The target is a PAS domain-containing protein from Skermanella.

Target sequence: MLLNDLKQITVNSFGIAEEVVDSTVVARSPFQSRLTEQLFRWWEKVSVDGIPQWSAFDITSHPALASNIYIVKALDCGSFQLRLYGERAIQIIGHNATGEVITSTSQGAISEHLHSYFTRVLAAGKCWRCRGPLLYAGREHRQFESIDIPMCRYGPEPDTILGVIDLLK

Starting nanobody, numbered sequentially along the chain: QVQLQESGGGLVQPGGSLRLSCAASGSTSSILLMGWYRQVPGKERELVATISRGGFTYFADSARGRFTISRGNAKNTVYLQMNNLKPEDTAVYYCWSVAYSGGFRTTWGQGTQVTVSS

Structure prediction before any mutation:
């Protein structure tokens, strides 16, 4: 009971909007970043028959995204390993998180939020968009937009998240 | 495998309250999230609220402020407290869970009808 109350307060203080996004949502609330929109349009094209296979994504066809891309890998225990490739994504996140593991029992409200979020992304099998303040380095007036796409890479079930993050303005 | 059984639905007047319960059985130690979706006939199911194993809660905008989600003492039961109910809350409410068992696995309950009408 007390832990649930504390967790709810923490969640509400982040100010991050999380939503399943499709063309209907975009018509009402367009992407603010050209980079997140570019990945969304790719996802729309490749997802008509279901959750895309990793082999469908070719970074050489999307050079504008390369610095803003990150990858999340689901692990057998139901945790997630962060895989960051882009220099800009590292700058926005505020550190190089490559190799870090987020568990369902990770310490800290941000880690628990990310685990819940990544689990929802994979379980829904749909594209998710986030908007809100940056939580790192005390720059909470800085706003970001991100998109997270569930994909199948290592098996027949969703196990990988391909993401793009961008600063707004 | 996980099984989910909902209860607590029914007919209530606008402004009223209902508490939905969902009991999980089977491989419950593998559950990462539990929560509730709802569905109006002719529309897709929409997420209402989730609670993680560690107690982290998420609410869709339509539920925030009026609904709360909690776990029971044994942590195999999840409750959705719905207050200040409105006619647009009328739907079939489905308990929902995500577990890890050779992959992320979603399980749905059978659903419980909530009707808000005068």
């Amino acid at each position: 009971m007390l832990l649930n109350d504390l967790k709810q307060i923490t969640v509400n203080s982040f100010g991050i909007a999380e939503e399943v996004v499709d063309s209907t949502v975009v018509a009402r609330s367009p992407f603010q970043s050209r980079l997140t929109e570019q990945l969304f349009r790719w996802w729309e094209k490749v997802s008509v028959d279901g959750i895309p296979q990793w082999s469908a994504f070719d970074i050489t066809s999307h050079p504008a995204l390369a610095s803003n891309i990150y990858i999340v890998k689901a692990l057998d225990c139901g945790s997630f390993q962060l895989r960051l490739y882009g220099e800009r994504a590292i700058q926005i996140i505020g550190h190089n998180a490559t190799g870090e593991v987020i568990t369902s029992t990770s310490q800290g409200a941000i880690s628990e939020h990310l685990h819940s979020y990544f689990t929802r992304v994979l379980a829904a099998g749909k594209c998710w968009r986030c908007r809100g303040p940056l939580l790192y380095a005390g720059r909470e007036h800085r706003q970001f937009e991100s998109i997270d796409i569930p994909m199948c890479r290592y098996g027949p079930e969703p196990d990988t998240i391909l993401g793009v993050i961008d600063l707004l303005k | 495998q996980v099984q989910l059984q909902e209860s607590g639905g029914g007919l209530v007047q606008p402004g009223g309250s209902l508490r939905l319960s969902c009991a999980a059985s089977g491989s419950t130690s593998s559950i990462l999230l539990m929560g509730w979706y709802r569905q109006v006939p002719g529309k897709e199911r929409e997420l209402v609220a989730t609670i993680s194993r560690g107690g982290f809660t998420y609410f869709a905008d339509s539920a925030r402020g009026r609904f709360t989600i909690s776990r029971g003492n044994a942590k195999n039961t999840v409750y959705l407290q719905m207050n200040n109910l409105k006619p647009e809350d009328t739907a079939v409410y489905y308990c929902w869970s995500v577990a890890y068992s050779g992959g992320f696995r979603t399980t749905w309950g059978q659903g419980t009808q909530v009707t808000v009408s005068s």

All structures and effects on binding here come from a computer model, and none is measured.

The first variant, Y58N+F104M, comes out far ahead of the starting nanobody in the prediction and becomes the best design so far. In CDR2, Tyr58 lies against target Glu18, whereas the smaller Asn58 meets target Thr10. In CDR3, Phe104 touches target Ala74, Gly78, Phe80, Thr119 and Leu122, while Met104 settles on Phe80, Leu122 and Ala123, a nonpolar patch that plausibly suits a flexible, greasy chain. The binder also shifts, bringing its Leu32 against target His115 and Thr119. Neither swap can take the credit alone.

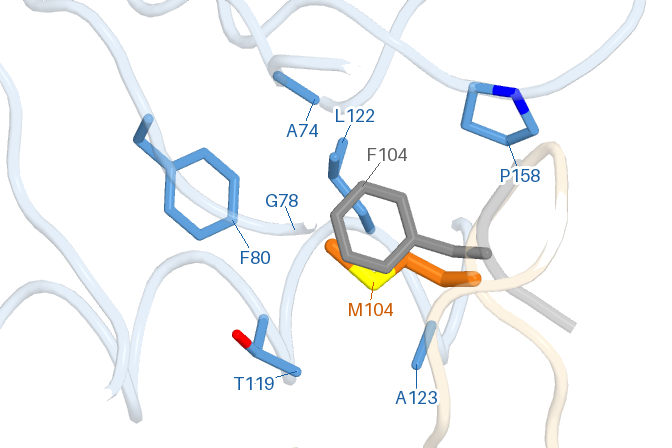
F104M near target Phe80, Leu122 and Ala123, with the old side chain gray, the new one orange and target residues blue. Dashes in these pictures mark polar contacts in a single prediction; the text counts only contacts that most of the models share.

Next, T50I+R53F is predicted to be deleterious and is dropped. Binder Thr50 only grazes target Ser116 and Arg120, while Ile50 rests against Arg120. Binder Arg53 hydrogen-bonds to target Ser104, which a phenyl ring cannot do, and Phe53 leans on Thr105 instead. The pose shifts and gains hydrogen bonds to target Gln8 and Thr10, so added contacts alone do not make a better design.

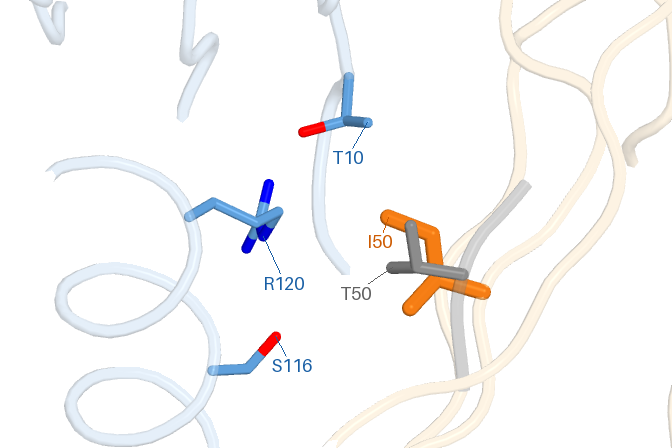
T50I with target Thr10, Ser116 and Arg120.

With R53L+Y100F, the nanobody is less likely to bind, by the model. Its Leu53 loses the hydrogen bond to target Ser104 and hardly reaches that loop. Its Phe100 stays on target Asp76 and Gly78, trading Cys77 for Ala74 and Leu75. The lost polar contact is a plausible cost, though the swaps are not separated.

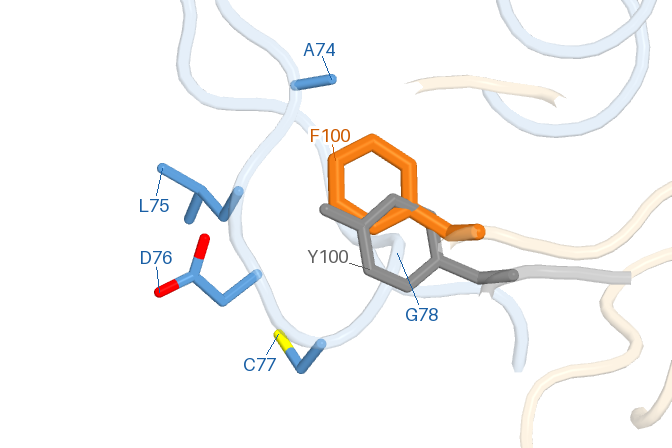
Y100F beside the target stretch from Ala74 to Gly78.

R53S+G102A also falls behind in the prediction. Binder Ser53 still hydrogen-bonds to target Ser104, through that residue's backbone, and binder Ala102 skims target Glu157 just as glycine does. These contacts do not readily explain the loss.

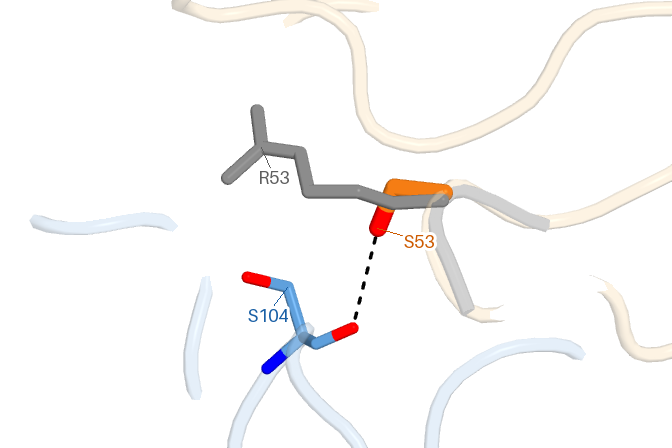
R53S next to target Ser104.

The single swap T106N is predicted to be beneficial and is carried forward. In CDR3, Thr106 scarcely reaches target Ala123, but Asn106 forms a hydrogen bond to the backbone of this helical residue. The amide extends farther than threonine's hydroxyl, which probably allows the bond and accounts for the gain.

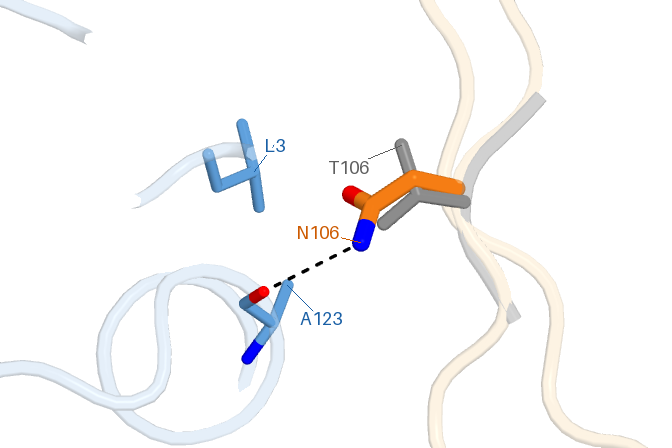
T106N with target Leu3 and Ala123.

L32P+N106R comes out far behind this new best design in the prediction. In CDR1, Leu32 covers target Gly78, His115 and Thr119, whereas Pro32 merely brushes His115. Binder Arg106 keeps the backbone bond to target Ala123 and presses against it, while binder Met104 loses a contact with target Thr119. Poorer packing on the helix is a likely cause, although arginine's bulk and charge may contribute.

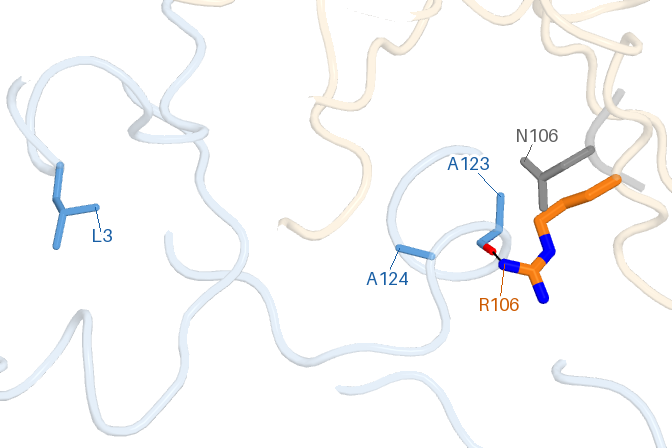
N106R with target Leu3, Ala123 and Ala124.

L33I+Y100V makes binding more likely, by the model, and both swaps are kept. Binder Ile33 touches the same target residues as leucine: Ser116, Thr119 and Arg120. Binder Val100 retains target Gly78 but gives up tyrosine's contacts with Asp76 and Cys77. Both new side chains are beta-branched and might steady their loops, but the contacts themselves do not explain the improvement.

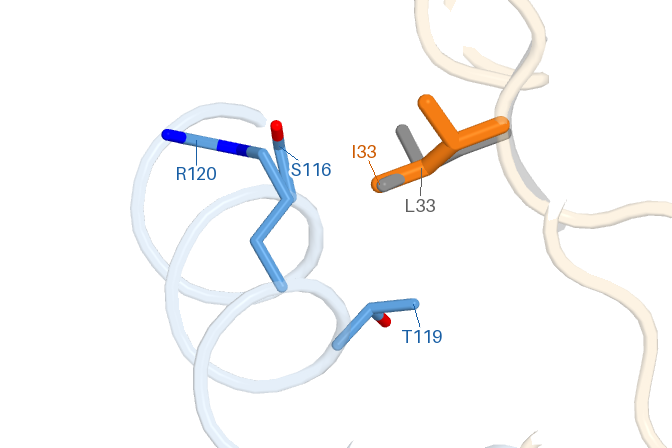
L33I against target Ser116, Thr119 and Arg120.

F56N is predicted to be strongly deleterious. In CDR2, Phe56 lies among target Asn12, Phe14, Glu112 and His113, bridging two parts of the chain. With asparagine there, the model cannot place the binder reliably, so there are no new contacts to interpret. A small amide presumably cannot replace the broad surface that the ring offers its neighbours.

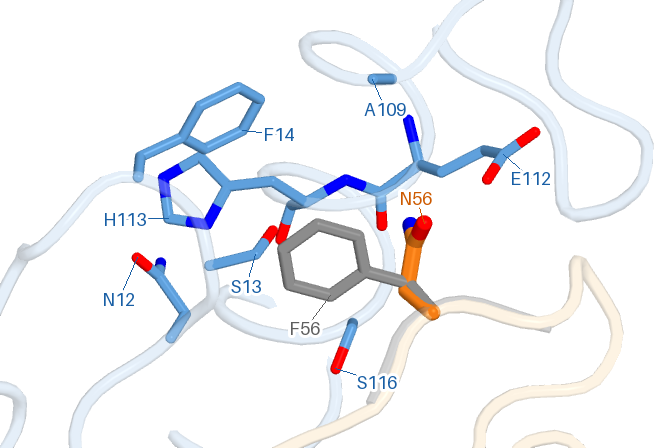
F56N, laid onto the earlier design's pose, near target Asn12, Phe14, Glu112 and His113.

The prediction puts N58F+V100Y far behind the best design so far. Binder residue 58 leaves target Thr10 for Glu18, Arg120 and Trp128, and the restored Tyr100 reaches target Leu75 and Asp76 as well as Gly78. The binder shifts, gaining a salt bridge from its Glu44 to target Lys126, but its Ile33, Leu47 and Phe56 lose target Arg120, Thr10 and Asn12, respectively. Like the original tyrosine, Phe58 goes to Glu18, suggesting that a ring here encourages a less favorable pose.

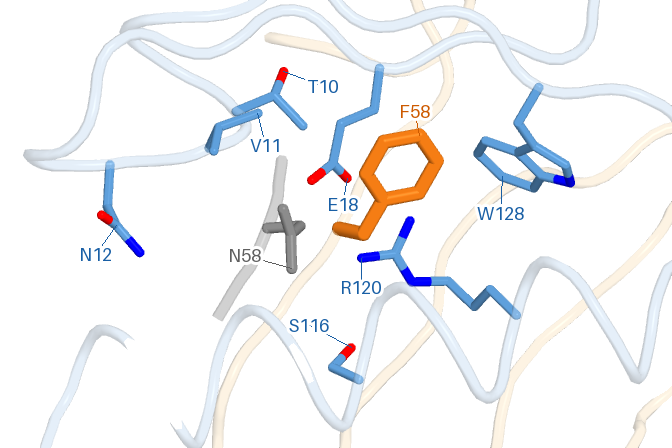
N58F among target Thr10, Glu18, Arg120 and Trp128.

By the model, R53F+F59T is much less likely to bind. Binder residue 53 again moves from target Ser104 to Thr105. Binder Phe59 shares a main-chain hydrogen bond with target Val11, whereas Thr59 is only loosely in touch with that strand. A side-chain swap can thus accompany the loss of a backbone bond, though either change could be responsible for the outcome.

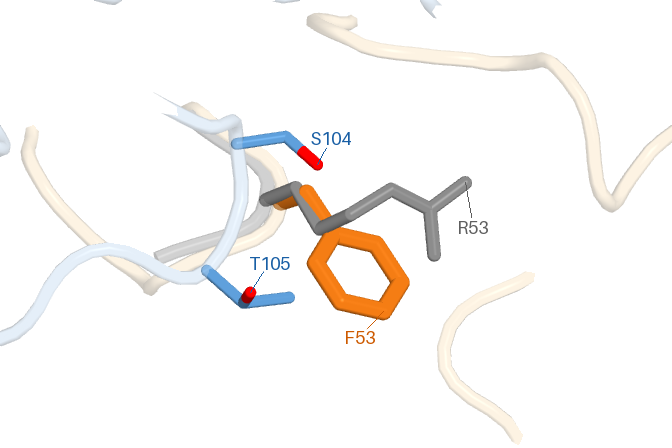
R53F beside target Ser104 and Thr105.

G102S is deleterious in the prediction. Glycine and serine at this CDR3 position both make only glancing contact with target Glu157, so the contacts offer no explanation. The loop may need glycine's backbone freedom, which would also fit the earlier variant containing Ala102.

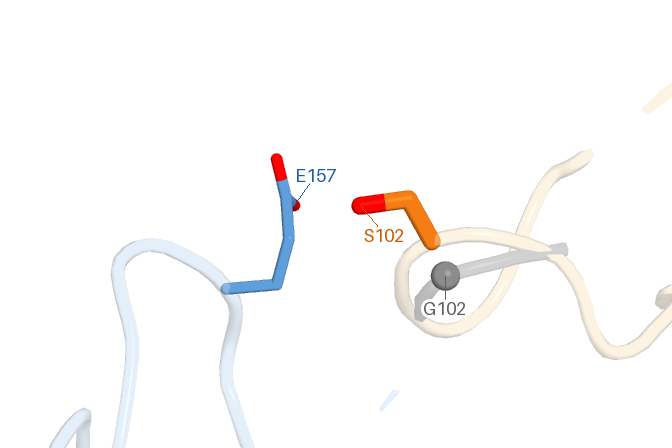
G102S near target Glu157.

For V98I+N106E, the predicted effect is strongly deleterious. In the best design so far, Val98 sits on target Thr119 and Ala123, and Asn106 bonds to the backbone of Ala123. The variant yields no trustworthy pose. Isoleucine may crowd the helix, and charged glutamate cannot donate a hydrogen bond as asparagine can, but both explanations are conjecture.

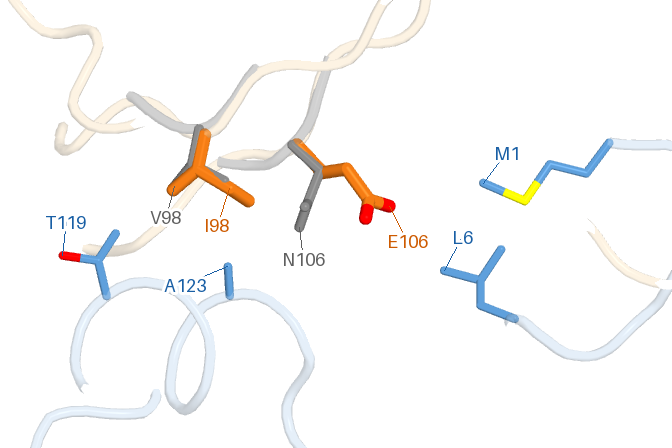
V98I+N106E, laid onto the earlier design's pose, with target Met1, Leu6, Thr119 and Ala123.

N58I lands far behind in the prediction. Binder Ile58 keeps target Thr10 and adds Asn12 and Arg120, while binder Phe56 gains target Ser116. These partners are all polar, and covering them with hydrocarbon may strip away water without replacing its hydrogen bonds. Together with the tyrosine and phenylalanine results, this suggests that position 58 prefers a side chain that is both small and polar.

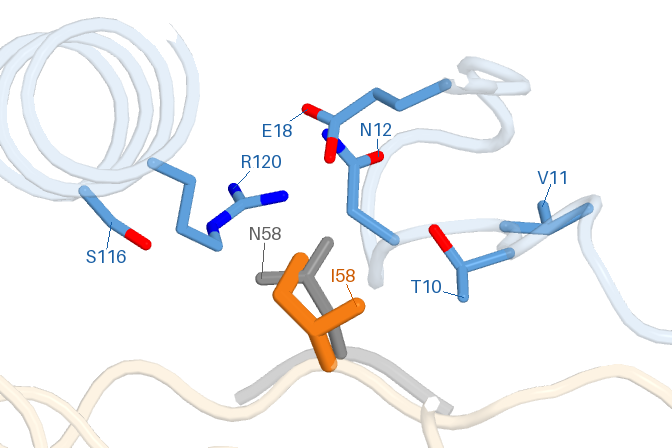
N58I among target Thr10, Asn12 and Arg120.

F56K+G103Y makes binding far less likely, by the model. The nanobody adopts a different pose: its residue 56 leaves the patch around target Phe14 and His113, forming a salt bridge with target Asp58 and a hydrogen bond to Ser61. Binder Gly103 lies at the fringe of target Glu157, but Tyr103 meets target Glu87 and Ile90. The move fits a role for Phe56 as an anchor, although the added tyrosine could also drive it.

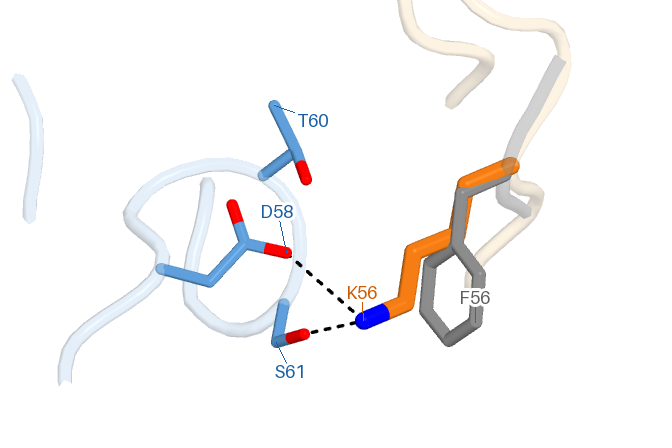
F56K, with the old binder laid onto the new pose, near target Asp58, Thr60 and Ser61.

R105W is predicted to be highly deleterious. In CDR3, Arg105 forms a salt bridge with target Glu157, and with tryptophan the model finds no dependable placement. The bulky, neutral ring cannot pair with the negative charge in the same way, which is the likeliest reason.

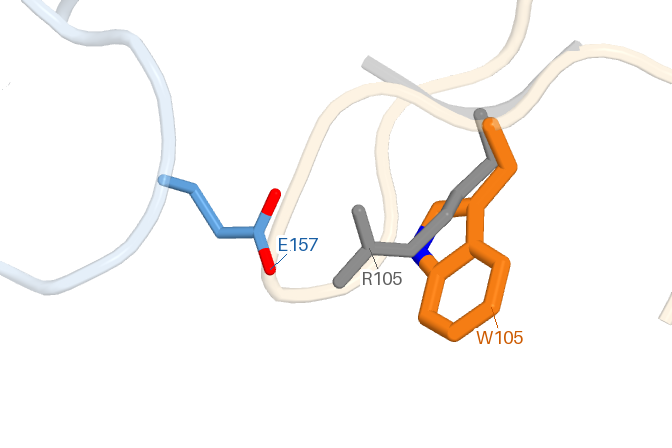
R105W, laid onto the earlier design's pose, beside target Glu157.

T50H comes out far behind in the prediction. Binder His50 presses on target Arg120, which threonine hardly reaches. Binder Arg53 gains target Thr105, but binder Phe59 loses its main-chain bond to target Val11, and binder Arg64 exchanges packing on Val11 for a hydrogen bond to its backbone. As with Ile50, extra bulk here may disturb how the binder sits.

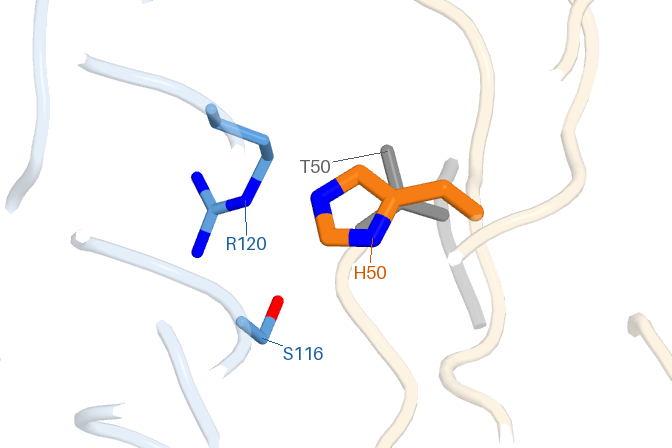
T50H with target Ser116 and Arg120.

The best design overall carries L33I+Y58N+Y100V+F104M+T106N. It comes out far ahead of the start in the prediction, and its interface is modelled with confidence.

Final sequence: QVQLQESGGGLVQPGGSLRLSCAASGSTSSILIMGWYRQVPGKERELVATISRGGFTNFADSARGRFTISRGNAKNTVYLQMNNLKPEDTAVYYCWSVAVSGGMRNTWGQGTQVTVSS

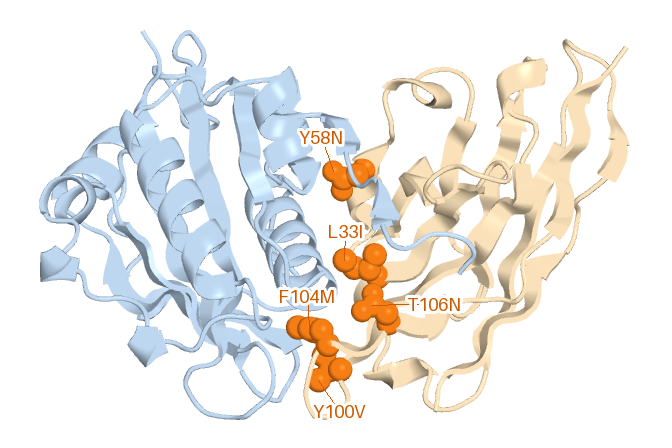
The final complex, with the target pale blue, the binder pale orange and the side chains that differ from the start as orange spheres.

The predictions favor a binder that covers the target helix from Glu112 to Ala123 with nonpolar side chains: Leu32, Ile33, Val98, a flexible Met104 and an aromatic Phe56, with a compact Val100 nearby on target Gly78. They also favor well-placed polar groups: Asn58 on target Thr10, Asn106 bonding to the backbone of target Ala123, Arg105 paired with target Glu157 and probably Arg53 at target Ser104. Of these, binder positions 56, 58, 105 and 106 have the firmest support, since single swaps test them.

The modelled interface also rests on the target strands from Leu6 to Val11, through backbone bonds from binder Arg45, Leu47 and Phe59 and framework contacts such as Tyr37 and Trp108. By the model, a binder does best to preserve this pairing and keep its Thr50 and Gly102 small, while avoiding rings or greasy chains at 58, loss of the ring at 56, loss of the positive charge at 105 and, less certainly, proline at 32.